Biochemist: This site mixes exposed aromatic rings and small alanines with acidic and basic side chains. How can a binder cover the greasy parts while satisfying the charges?

Structural biologist: That is the problem posed by our target, a DUF4180 domain-containing protein from Bosea sp. CRIB-10. Every structure and effect we discuss comes from a computed assessment of the interface, not from measurement.

Biochemist: The target sequence is: MDSAMLEIAGRRVLICASAGTVLAKPGDANDFLAEAWAQEADMLAIPSERLGEDFFDLRSGLAGEVGQKFANYRMPLAIIGDLAQWTARSCAFRDYVREANAGSSLWFVADCAELVAKVSARRN

The starting design, a 78-residue minibinder, is: SEEEEIERLIEEIKRVIEKIVEEAEESGDEELIDDAESHIDIFKLLASRGNKKAFEKMLSVLRDALRRVREARRRGRR

Each step is compared with the incumbent, the best design so far. What happens with Asp41 to Asn and Arg49 to Leu, in the binder's second helix?

Structural biologist: Predicted binding is much weaker. Asn41 loses the aspartate's hydrogen bond to target Asn30. Leu49 still rests on target Ala38 but cannot replace the arginine's salt bridge with Glu35. Either loss could be responsible.

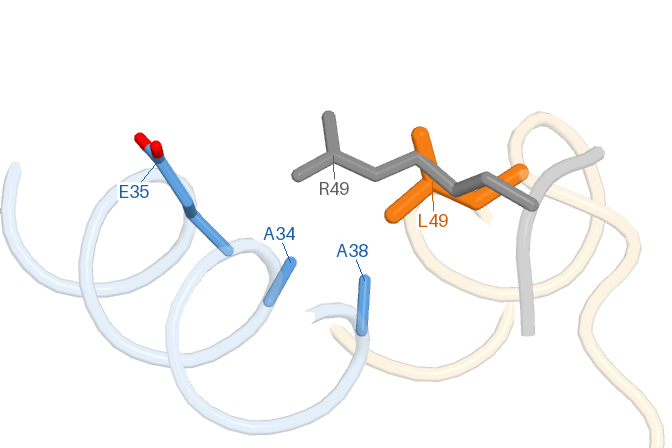
Arg49 to Leu near target Ala34, Glu35 and Ala38, with the old side chain gray, the new one orange and target residues blue. Each close-up shows one of several predicted models, with close polar atoms joined by dashes; some don't hold up in repeat predictions, and the text doesn't count them.

Biochemist: What about Lys19 to Gln in the first helix, with Leu46 to Met in the second?

Structural biologist: The modelled interface improves, and this becomes the incumbent. Leu46 lay against target Trp37 and Ala38, whereas Met46 meets Trp37 and Ala34. Flexible methionine may fit better, but Gln19 shares the step, although neither it nor the lysine steadily touches the target.

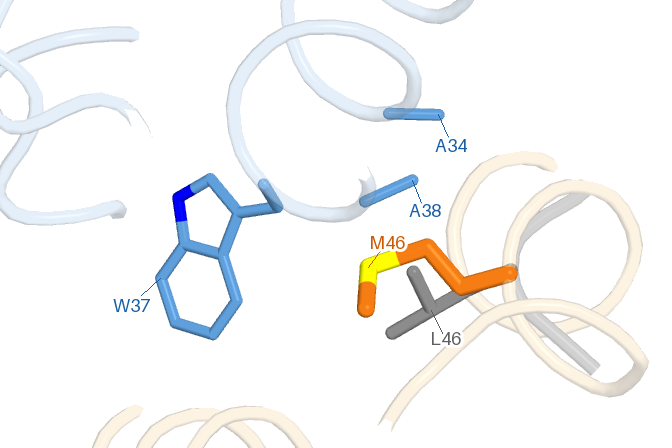
Leu46 to Met beside target Ala34, Trp37 and Ala38.

Biochemist: And Leu45 to Lys, next door?

Structural biologist: Predicted affinity is essentially unchanged, so leucine stays. Lysine keeps the packing against target Asp31 and Ala34, gives up Asn30 and adds a salt bridge to Asp31. The gain and loss may cancel.

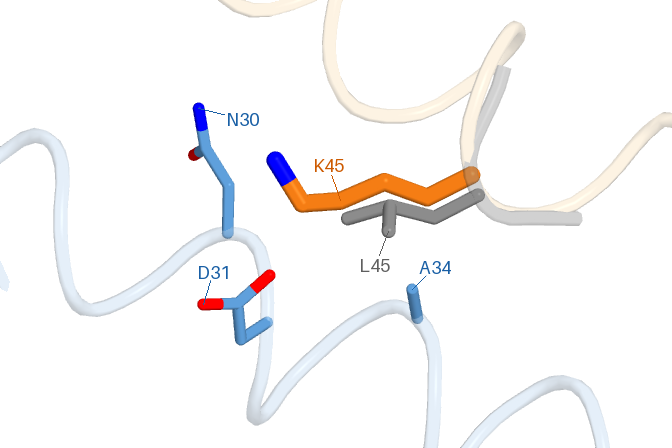
Leu45 to Lys with target Asn30, Asp31 and Ala34.

Biochemist: How does Asn51 to Ser fare, in the loop after that helix?

Structural biologist: Predicted binding holds level, and the incumbent stands. Both side chains hydrogen-bond to target Glu40, so either small donor seems adequate.

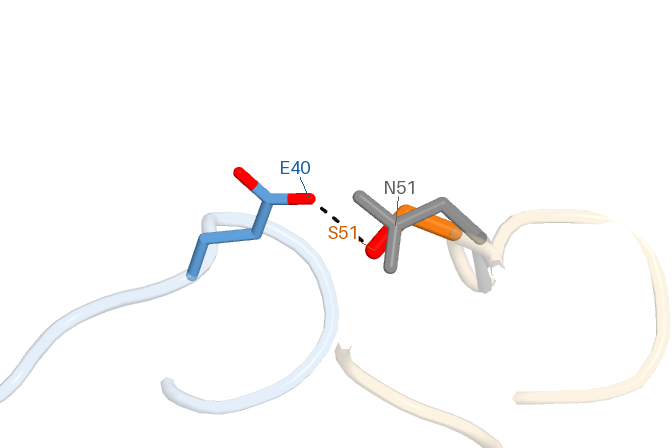
Asn51 to Ser next to target Glu40.

Biochemist: Suppose we combine Ile42 to Pro and Arg49 to Tyr.

Structural biologist: The modelled interface deteriorates sharply, and no reliable binding arrangement emerges. Ile42 had covered target Asn30 and Tyr73, while Arg49 paired with Glu35. Proline may disrupt the second helix, and tyrosine lacks the charge, but their effects cannot be separated.

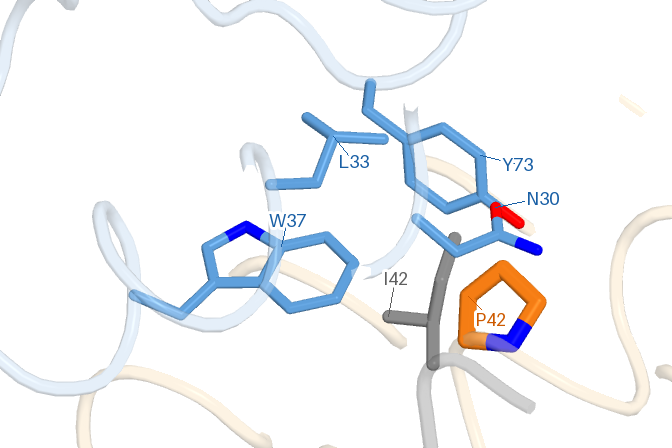
Ile42 to Pro with target Asn30, Leu33, Trp37 and Tyr73.

Biochemist: In the third helix, what of Ala54 to Val with Val61 to Leu?

Structural biologist: Predicted affinity is higher, and both are carried forward. Ala54 only grazed target Trp37, whereas Val54 leans on Glu40. Leu61 keeps valine's partners, target Trp37, Tyr73 and Arg74. Binder Ile42 also reaches target Leu33 and Ala34, though Met46 leaves Ala34 and Ser60 loses its hydrogen bond to Arg74. The larger side chains plausibly fill space better.

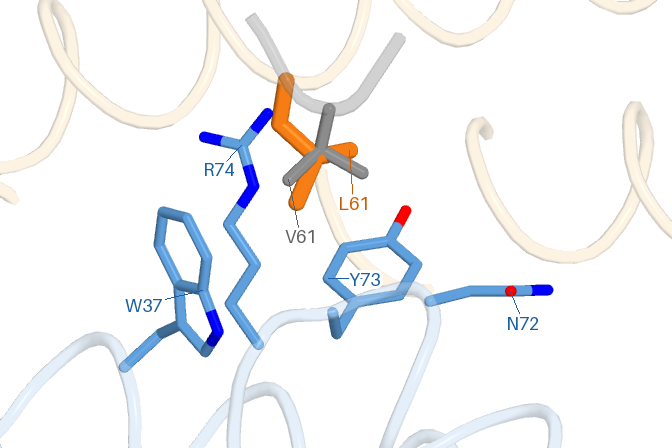
Val61 to Leu among target Trp37, Asn72, Tyr73 and Arg74.

Biochemist: Then Asn51 to Ala together with Leu61 to Tyr?

Structural biologist: Predicted binding falls steeply. Ala51 cannot hydrogen-bond to target Glu40. Tyr61 trades packing on target Arg74 for Asn72, whose backbone it hydrogen-bonds, and binder Arg68 ends up near the like-charged Arg74. The missing bond and the repulsion may both contribute.

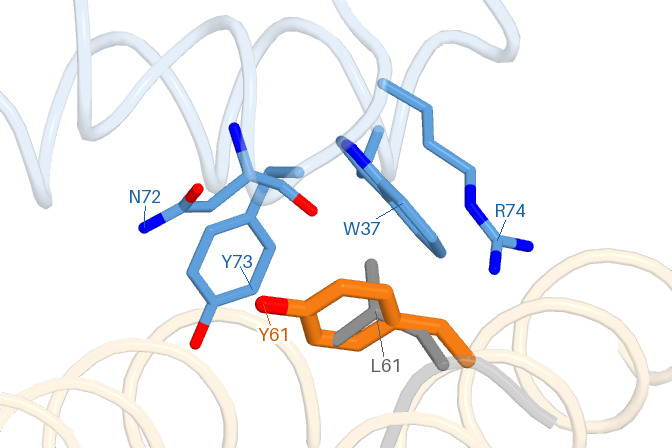
Leu61 to Tyr among target Trp37, Asn72, Tyr73 and Arg74.

Biochemist: Back in the second helix, how about Ser38 to Asp and Leu45 to Trp?

Structural biologist: That gives much lower predicted affinity. Asp38 turns serine's hydrogen bond with target Lys69 into a salt bridge and also bonds to Asn30. Trp45, however, shifts from target Asn30 and Asp31 toward Glu35 and Ala38, and binder Arg49 loses both of those partners. The bulky ring may crowd arginine out, though neither mutation is isolated.

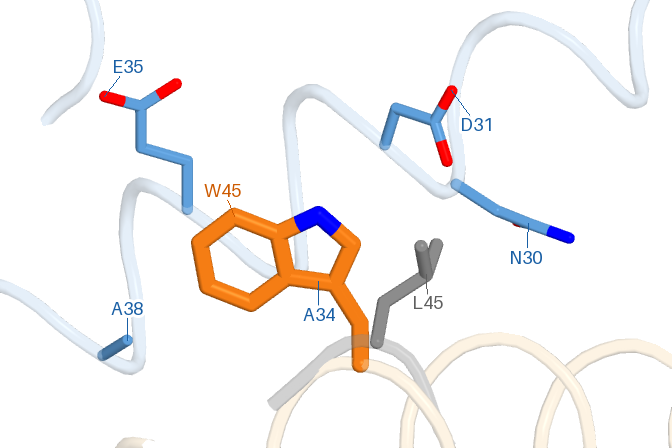
Leu45 to Trp with target Asn30, Asp31, Ala34, Glu35 and Ala38.

Biochemist: What does Leu61 to Met do alone?

Structural biologist: It strengthens predicted binding and gives a new incumbent. Met61 lets go of target Trp37 but stays against Tyr73 and Arg74. Meanwhile, binder Ser38 gains a hydrogen bond to target Asn30, Met46 returns to Ala34, and the Ser60 backbone bonds to Arg74. An unbranched side chain may let the helices settle more comfortably.

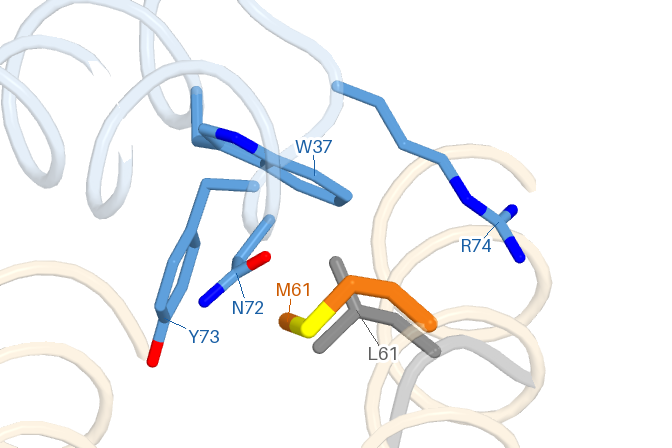
Leu61 to Met among target Trp37, Asn72, Tyr73 and Arg74.

Biochemist: And Met46 to Arg?

Structural biologist: The modelled interface deteriorates severely, leaving no trustworthy placement of the binder. Met46 sat against target Ala34. Leucine was also accommodated here, so this spot probably suits a hydrocarbon-rich side chain and resists burying a charge.

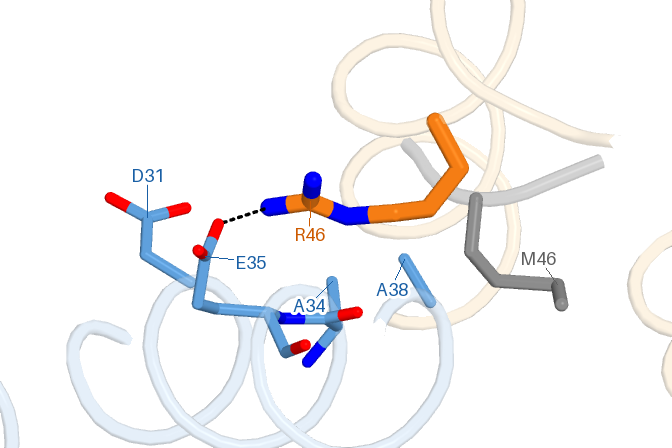
Met46 to Arg near target Asp31, Ala34, Glu35 and Ala38.

Biochemist: Consider His39 to Phe in the second helix, with Met58 to Trp in the third.

Structural biologist: Predicted affinity is far lower, and the docking is too uncertain to read new contacts. His39 both packed against and hydrogen-bonded to target Tyr73, while Met58 lay on Trp37. Phenylalanine cannot make that bond, and tryptophan may be too large.

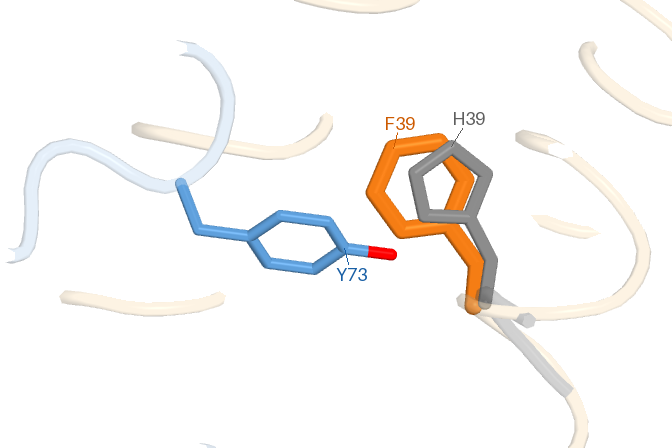
His39 to Phe beside target Tyr73.

Biochemist: What about His39 to Asp with Asn51 to Ser?

Structural biologist: Predicted binding is weaker. Asp39 keeps a hydrogen bond to target Tyr73 but loses the packing, and binder Ser38 releases target Asn30. Ser51 still bonds to target Glu40 and was neutral earlier, so position 39 is the likelier cause.

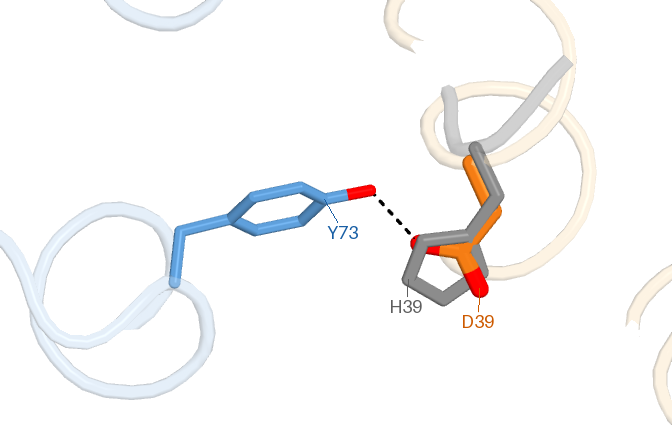
His39 to Asp beside target Tyr73.

Biochemist: And His39 to Met by itself?

Structural biologist: The modelled interface suffers greatly. Only a backbone hydrogen bond links this residue to target Tyr73. Binder Ile42, Val54 and Met61 also lose target Ala34, Glu40 and Arg74, respectively. Histidine seems to work by combining a ring with hydrogen bonding, which none of these replacements does.

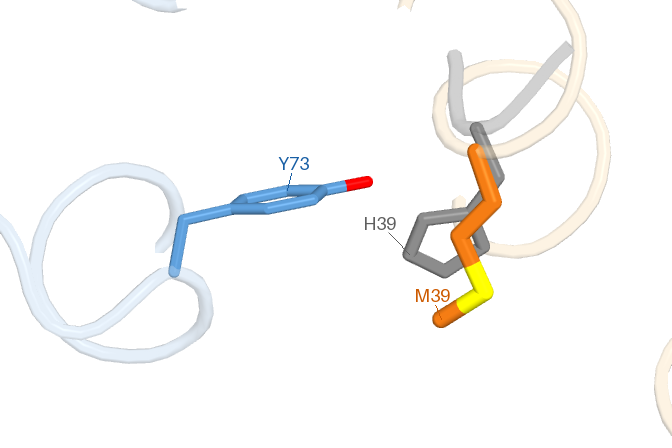
His39 to Met beside target Tyr73.

Biochemist: How do Ile42 to Asp and Asn51 to Lys behave together?

Structural biologist: Predicted affinity drops a long way. The binder shifts, and Asp42 hydrogen-bonds to target Asn30 and Tyr73 and pairs with Lys69, abandoning isoleucine's cover of Leu33 and Ala34. Binder Ser38 loses its hydrogen bonds, and Lys51 leaves target Glu40, merely brushing Ala38. The new polar contacts apparently cannot repay these losses.

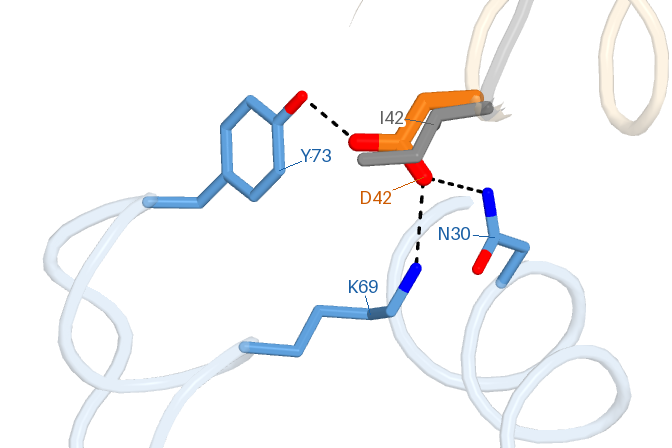
Ile42 to Asp with target Asn30, Lys69 and Tyr73, the old binder laid onto the new pose.

Biochemist: What follows from Leu45 to Ile with Arg49 to Tyr?

Structural biologist: Much weaker predicted binding. Branched near its backbone, Ile45 keeps target Ala34 but misses Asp31. Tyr49 hardly reaches target Ala38, and the Glu35 salt bridge disappears. Every replacement of Arg49 accompanies a large decline, although always alongside another mutation.

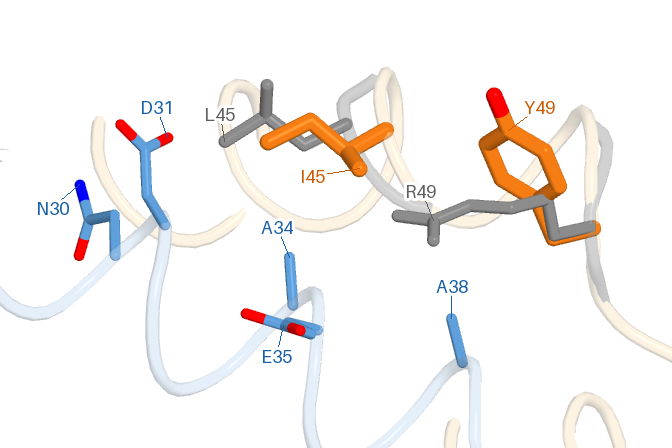
Leu45 to Ile and Arg49 to Tyr with target Asn30, Asp31, Ala34, Glu35 and Ala38.

Biochemist: And Ser38 to Ala, with Lys53 to His in the third helix?

Structural biologist: The modelled interface deteriorates. Without a hydroxyl, binder Ala38 loses serine's hydrogen bonds to target Asn30 and Lys69. Lysine and histidine alike only skim target Glu40, which points toward the serine, though removing a positive charge could matter too.

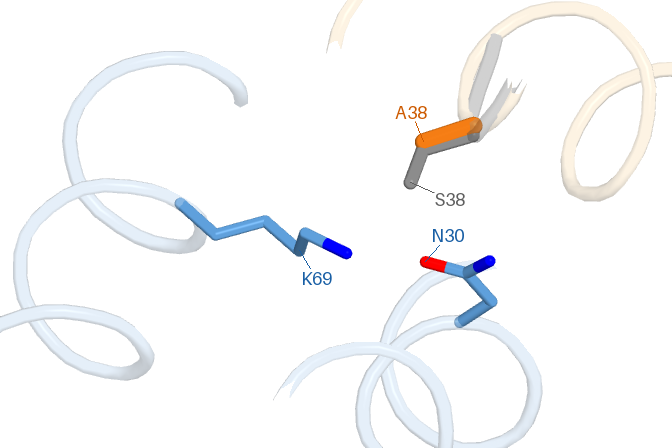
Ser38 to Ala near target Asn30 and Lys69.

Biochemist: Which design comes out best overall?

Structural biologist: The one carrying Lys19 to Gln, Leu46 to Met, Ala54 to Val and Val61 to Met. Its interface is confidently modelled, and predicted binding is far stronger than at the start.

Its sequence is: SEEEEIERLIEEIKRVIEQIVEEAEESGDEELIDDAESHIDIFKLMASRGNKKVFEKMLSMLRDALRRVREARRRGRR

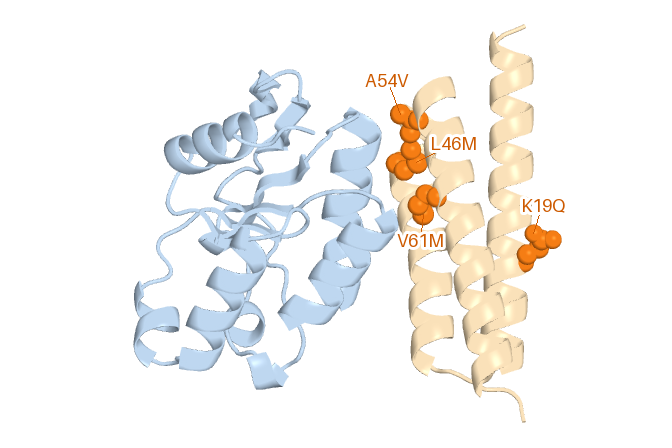
The whole final complex, with the target pale blue, the binder pale orange and side chains that differ from the start as orange spheres.

Biochemist: So what does this target want from a binder?

Structural biologist: The predictions favor medium-sized hydrophobic side chains over target Leu33, Ala34, Trp37 and Tyr73, supplied by binder Ile42, Met46, Met58 and Met61. Val54 adds packing on target Glu40, and position 45 accepts leucine or lysine against Asp31 and Ala34.

Around that core, they favor well-placed polar partners: His39 for target Tyr73, Ser38 for Asn30 and Lys69, Asp41 for Asn30, Arg49 for Glu35, asparagine or serine at 51 for Glu40, and Ser60 and Asp64 for Arg74.

They disfavor arginine at 46 and replacing His39. From paired mutations, and so less certainly, they also argue against proline or aspartate at 42, large aromatics at 45, 58 or 61, and giving up Arg49. A new salt bridge seems to offer little when it costs existing packing.